# Reading the interface of a minibinder for a PTS IIA component

The target is a glucose-family IIA component from Bacillota, part of the phosphotransferase system (PTS) that couples sugar uptake to phosphorylation. The site combines a short helix and its flanking loops with a neighboring surface of strands and loops.

Target sequence: MKNTVITSPFKGLVKKLETIDDTAFASGAIGQGIAIEPEEGKVYAPVAGTVTTLFPTHHAIGITSDEGAEVLIHVGMDTVRLEGEHFTAHIKQGDRVEIGQLLLEFDQEKIEAAGYSLITPVVVTNFSDYDVVIMEQTEVEMQDLIMELRAK

Starting binder, 94 residues: MKIEELIDELTEENKDDFDAIVRFLKKGERIDAIDILVGLLKHLEKIAVKHSDKFEEIVEVLLKKAEENEEYSAVYSMLLEFTLKSRNRILKAN

The two are predicted to dock like this:
Amino acid sequence: MKNTVITSPFKGLVKKLETIDDTAFASGAIGQGIAIEPEEGKVYAPVAGTVTTLFPTHHAIGITSDEGAEVLIHVGMDTVRLEGEHFTAHIKQGDRVEIGQLLLEFDQEKIEAAGYSLITPVVVTNFSDYDVVIMEQTEVEMQDLIMELRAK
Amino acid sequence: MKIEELIDELTEENKDDFDAIVRFLKKGERIDAIDILVGLLKHLEKIAVKHSDKFEEIVEVLLKKAEENEEYSAVYSMLLEFTLKSRNRILKAN
């Protein structure tokens, strides 16, 4: 009966997760969701909840929604190899966040110049607990609805 | 080399990664193991592409290990899911 909604953390172009070049994310084994090509170097909270994981390199963040959905935002492909260069965090692990709150910033030009794709999976990692309904869209604004989770 | 021996070798060469993923999965902190898991899945993909003529045997071995290996059951289940969902990519790489 209660559905969890997940909003876009970016303005950008939507890609189907299965089509991206990173086969680990594209397989859906890590989580179910979409990928977004960001237009701006700012990551906003997709749900209200708690930052349960902030990677030390600040390229990825996990938020557990108030309803229990585990949402991963992984900025770019293989960007852990930048070792935090070109990423800035505005929150700490354990912080409470609201939808649309600024989480991370990243330097798009420098990351791309270093040879990394910025395509960004936005996935639900505990997807086995849900029927994940992905909205049909090609472009999103920050806070647009991108997924609805229906508890199994 | 037989497929089971290749999968055993994958496990032995990446035992620290397998242990790390199990620890995170047991604590409900699956997200923390994401980059470790990504690397392991990509390693398995290289094996599967190289031996794509034995794709079904790879699936069978992963299923057997997921069912029989209590310590790493969850990791092998993720490897199995990845392999199954990646079938078309693995077979097209030839």

Binder helix 2 runs from target T53 and F55, past F25, to T23, while binder helix 4 meets target T23 and S27. All structures and binding effects here are computed by a model, not measured. Each mutant is built from the current lead and compared with it, beginning with the starting binder.

## F82->Y

What does adding a hydroxyl to binder F82 do? Computed binding goes down sharply. The phenylalanine, on helix 4, rests against target T23 and S27, but the tyrosine mutant cannot be placed reliably. The hydroxyl may be hard to accommodate there.

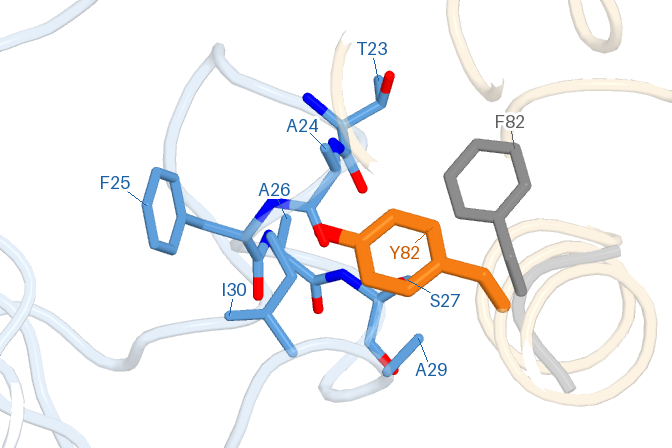
F82->Y overlaid on the earlier pose near target T23 and S27, with the old side chain gray, the new one orange and target residues blue. Only one of the repeated predictions is pictured each time, with dashes for its possible hydrogen bonds; a bond that most other predictions lack is treated as absent in the text.

## E45->H + E81->I + R89->Y

Can histidine, isoleucine and tyrosine replace three charged residues? This mutant ranks far worse. In the current lead, binder E45 hydrogen-bonds to target T23, binder R89 to the backbone of target E18 and I20, and binder E81 grazes target F127. With no dependable model of the new complex, no single substitution can be blamed.

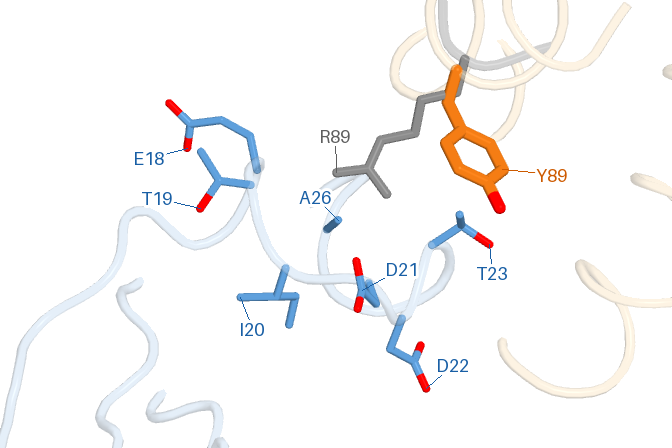
R89->Y overlaid on the earlier pose near target E18, I20 and T23.

## L37->Y

How does tyrosine fare in place of L37 on binder helix 2? It is predicted to bind worse. The leucine only brushes target I30, and the mutant's placement is uncertain, so the contacts leave the loss unexplained.

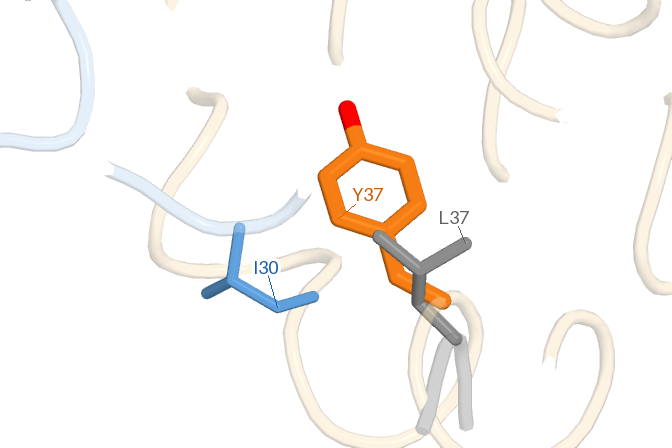
L37->Y beside target I30.

## D35->V

What if binder D35, on helix 2, trades its charge for valine? The mutant comes out far ahead in the prediction and becomes the current lead. Aspartate hydrogen-bonds to target H59 and H74 and touches V80, whereas valine settles against target F55 and A60. Nearby contacts shift too: binder I36 gains target F55, and binder I34 exchanges target L72 for T125. Burying a carboxylate probably costs more than its hydrogen bonds repay, while valine suits the nonpolar patch.

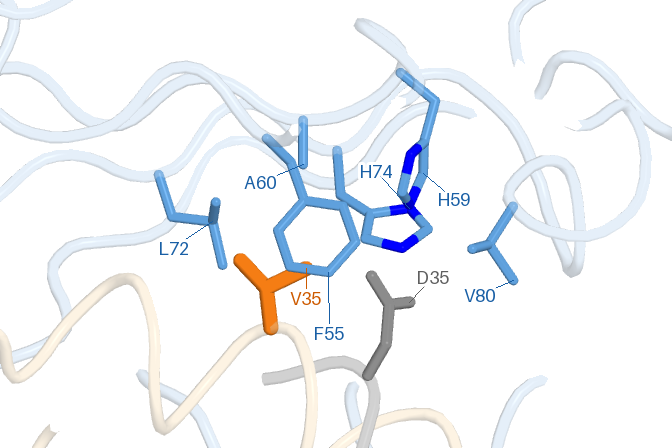
D35->V among target F55, H59, A60 and H74.

## V35->A

Does alanine serve at the same position? It ranks far worse, so valine stays. Alanine keeps target F55 but misses A60, while binder I36 loses target F55 and binder V38 loses target F25 and I30. The position apparently needs enough bulk as well as nonpolar character.

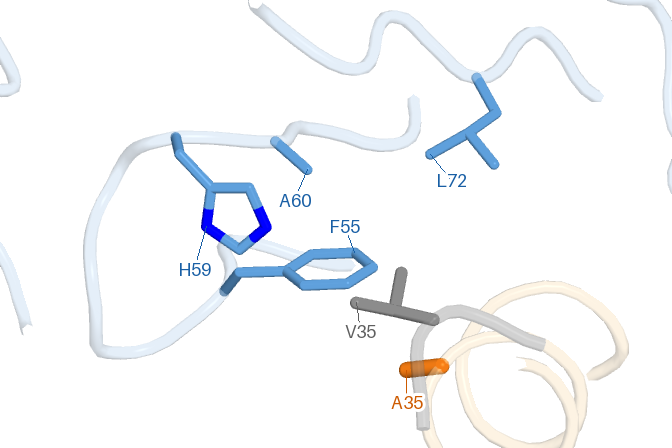
V35->A near target F55 and A60.

## I34->V + E56->D + R89->L

What follows from shortening I34 and E56 and putting leucine at 89? Computed binding is about unchanged, and the current lead stays. Binder V34 keeps target I30 but loses T125, and position 56, on helix 3, has no steady contact either way. Binder L89 gives up arginine's hydrogen bonds yet lies against target T23, A26 and S27. Elsewhere, binder V35 gains target L72, and binder R30 loses its salt bridge to target E70. Gains and losses may cancel.

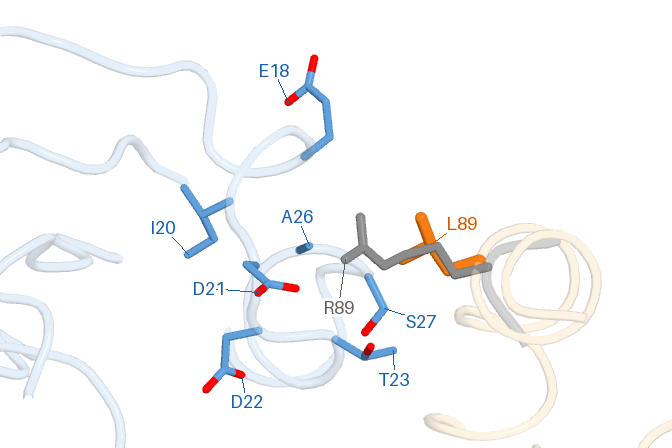
R89->L near target T23, A26 and S27.

## R30->F + L41->S + E45->D

Suppose helix 2 takes phenylalanine, serine and aspartate together? The mutant falls far behind in the prediction. In the current lead, binder R30 pairs with target E70 and hydrogen-bonds to the T125 backbone, binder L41 touches target A24, and binder E45 bonds to target T23. The mutant has no trustworthy bound structure to show which change matters most.

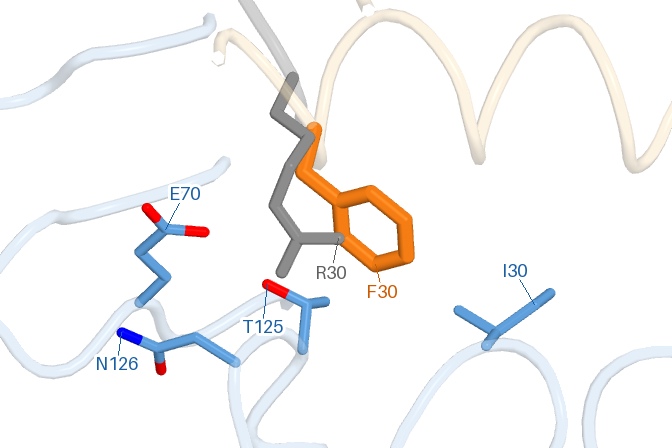
R30->F near target E70 and T125.

## E45->T

Can threonine do the job of binder E45? It is predicted to bind worse. It still touches target T23 but makes no hydrogen bond, and binder R89 loses its hold on that residue too. Threonine is polar, but probably too short to bond across this gap.

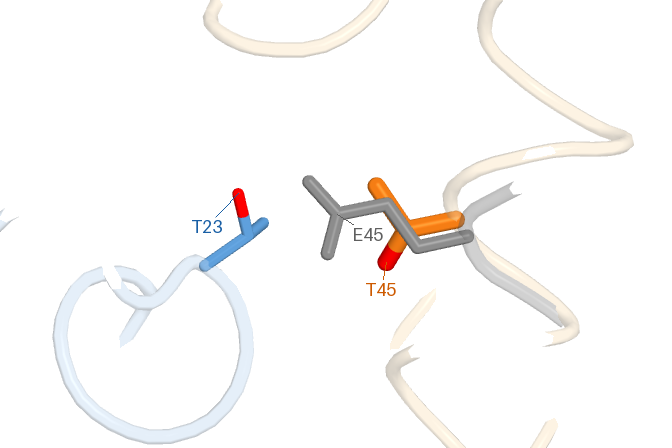
E45->T beside target T23.

## R30->K

Is lysine interchangeable with arginine at binder position 30? Here, computed binding goes down. The salt bridge to target E70 survives, but the bond to the T125 backbone disappears, and binder I31 loses target E70. Arginine's broad guanidinium group can serve several partners at once, which may be its advantage.

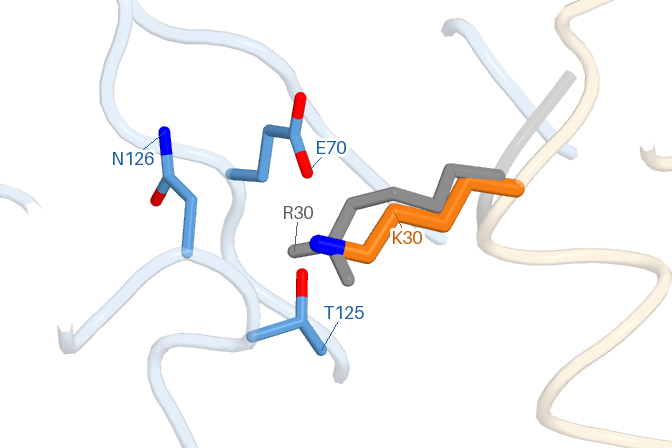
R30->K near target E70 and T125.

## R89->N

What does asparagine make of binder position 89? The mutant ranks worse. It retains contact with target T23 but loses A26 and the hydrogen bonds to E18, I20 and T23. The earlier leucine also lacks those bonds, but its wider contact, or its companion substitutions, may compensate.

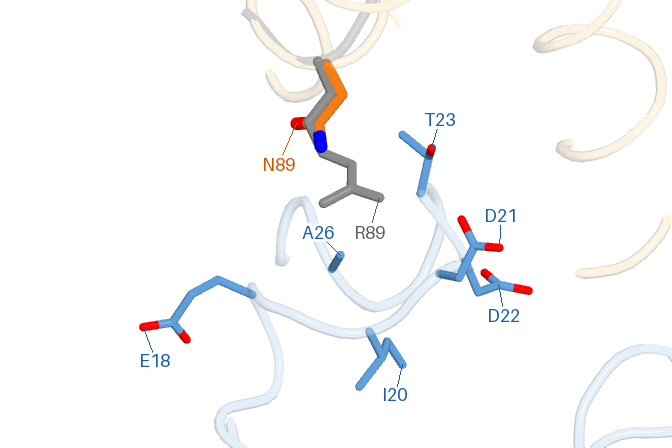
R89->N near target E18, I20, T23 and A26.

## R30->L

And if binder R30 becomes leucine? Computed binding drops steeply. Leucine only skims target E70 and T125, with neither salt bridge nor hydrogen bond. Since lysine costs less, positive charge seems to supply much of this position's value.

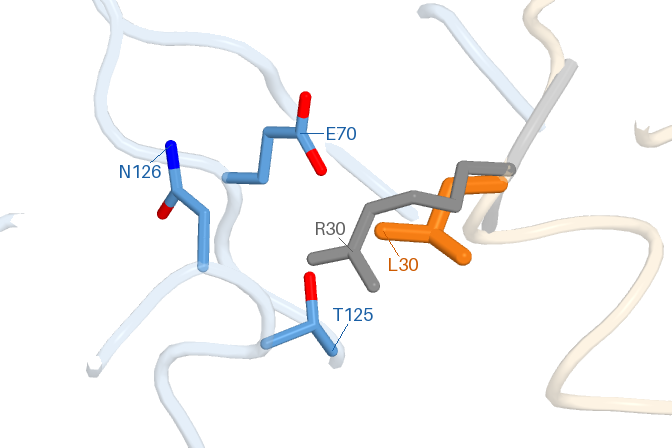
R30->L near target E70 and T125.

## I31->H

How does histidine compare with I31 on binder helix 2? It comes out behind in the prediction. It keeps target T53, G62 and E70, adds V71 and L72, and hydrogen-bonds to T125. However, binder R30 loses its bond to target T125, and binder D32 its bond to target T53. A residue can gain contacts while apparently unsettling its neighbors.

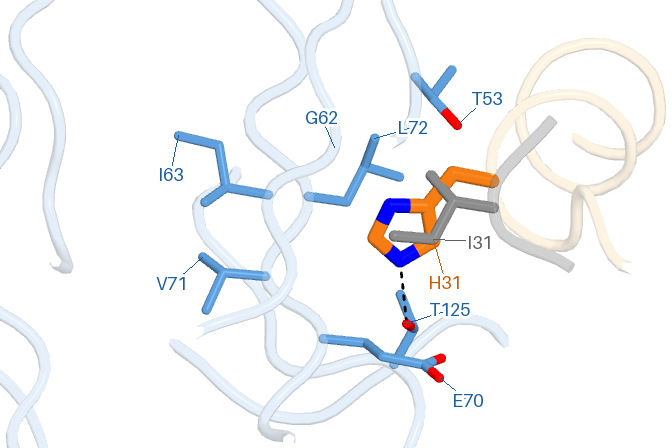
I31->H among target T53, E70, L72 and T125.

## R30->F + I31->Y + L37->I

What about adjacent aromatics on helix 2, with isoleucine at 37? This mutant is predicted to bind far worse and cannot be positioned with confidence. Phenylalanine cannot reproduce binder R30's polar bonds, and tyrosine may crowd the space binder I31 fills beside target G62. Binder L37 has only a glancing contact to lose, but the effects cannot be separated.

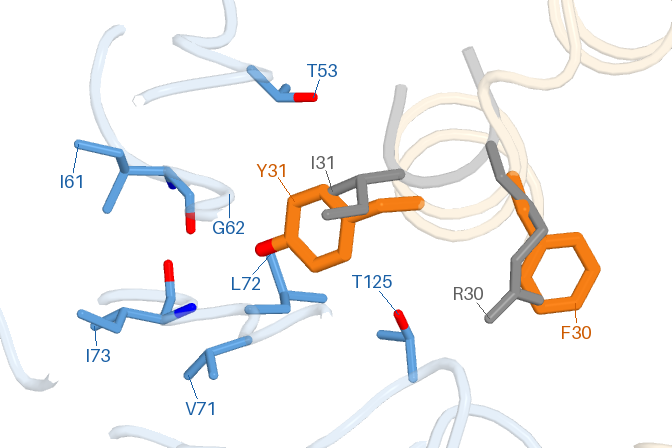
I31->Y + R30->F overlaid on the earlier pose near target T53, G62 and T125.

## F82->M

Can methionine stand in for binder F82? It ranks far worse. In the current lead, the ring covers target T23, A24 and A29. Methionine meets target A29 and I30 instead, and binder S86 gains a hydrogen bond to target S27. A flexible chain may support the target's short helix less well.

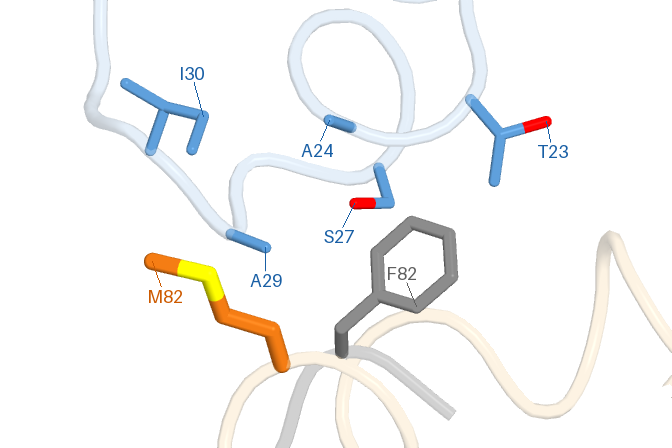
F82->M near target T23, A24, A29 and I30.

## D32->Y

What happens when D32, on binder helix 2, becomes tyrosine? Computed binding goes up, making this the current lead. Aspartate touches and hydrogen-bonds to target T53. Tyrosine keeps that contact, with a backbone hydrogen bond, and extends over target F55 and P56, while binder E29 gains a bond to target Q93. The ring plausibly enlarges the nonpolar patch around binder V35.

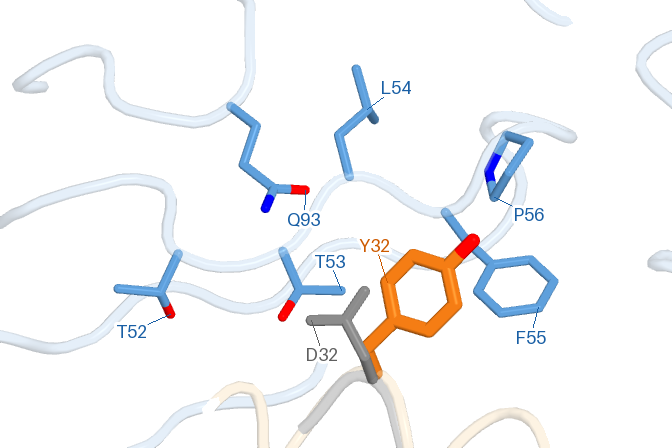
D32->Y near target T53, F55, P56 and Q93.

## G39->E + L41->Y + F82->I

How do glutamate and tyrosine on helix 2 combine with isoleucine on helix 4? The mutant ranks better, and all three pass into the current lead. Binder E39 reaches target V80, where glycine has no steady contact, though it sits near the like charge of target D78. Binder Y41 meets target T23 instead of A24, and binder I82 keeps target A24 and A29 but leaves T23. Backbone hydrogen bonds from binder Y32 to target T53 and binder R89 to target E18 are lost. Better overall packing may outweigh these costs, but no substitution can take individual credit.

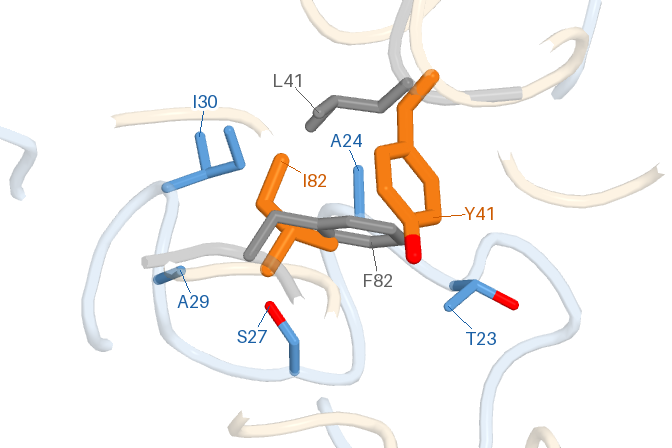
F82->I + L41->Y near target T23, A24 and A29.

## R30->K + E45->N + E81->D

Where do lysine, asparagine and aspartate at these positions leave the design? It comes out about level in the prediction, and the current lead is kept. Binder K30 again holds target E70 without the T125 bond, binder N45 preserves the hydrogen bond to target T23, and binder D81 nearly loses target A29. Lysine alone ranks worse in an earlier lead, and the contacts do not explain why no net cost appears here.

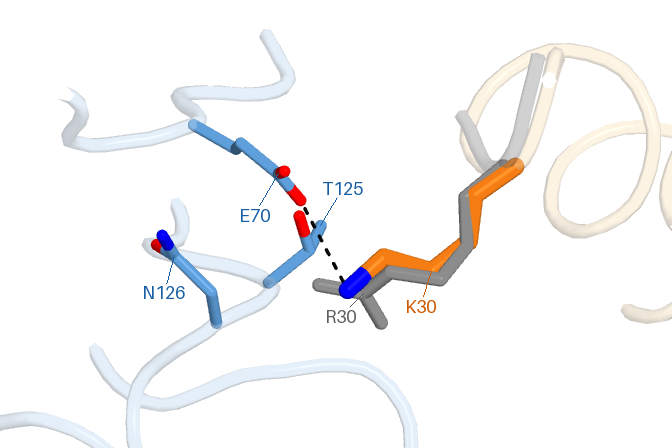
R30->K near target E70, T125 and N126.

## What this target wants from a binder

The best design carries D32->Y + D35->V + G39->E + L41->Y + F82->I. It is predicted to bind far better than the start, with a confidently modelled interface.

Final sequence: MKIEELIDELTEENKDDFDAIVRFLKKGERIYAIVILVELYKHLEKIAVKHSDKFEEIVEVLLKKAEENEEYSAVYSMLLEITLKSRNRILKAN

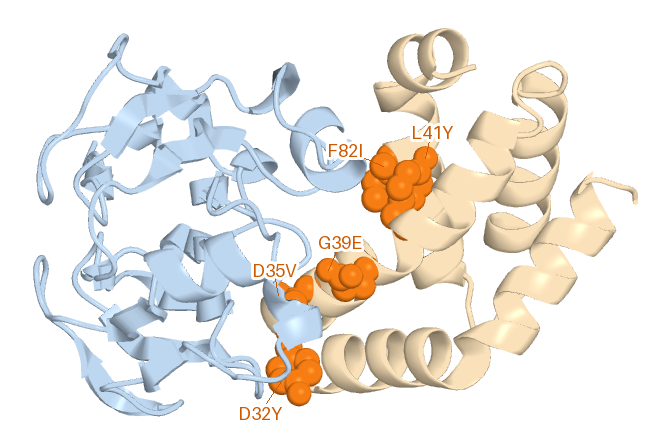
The final complex, with the target pale blue, the binder pale orange and side chains that differ from the start as orange spheres.

The predictions favor nonpolar cover around target F55. At binder position 35, valine far outranks both aspartate and the smaller alanine, and tyrosine at 32 extends the cover to target P56. Binder I31, I34, I36 and V38 complete this face of helix 2.

Around that face, they favor polar side chains that reach their partners: arginine at binder 30 for target E70 and T125, and a hydrogen-bonding residue at binder 45 for target T23. Binder K42 pairs with target D22 and D78, though its contribution is untested. On helix 4, position 82 suits phenylalanine or, alongside binder E39 and Y41, isoleucine. Position 89 suits arginine, with leucine tolerated in one combination.

In the binder, the predictions argue against removing the charge at 30, histidine at 31, tyrosine at 37, threonine at 45, tyrosine or methionine at 82, and asparagine at 89. They also favor judging each substitution together with its neighbors, since a new contact in one place can come with a loss in another.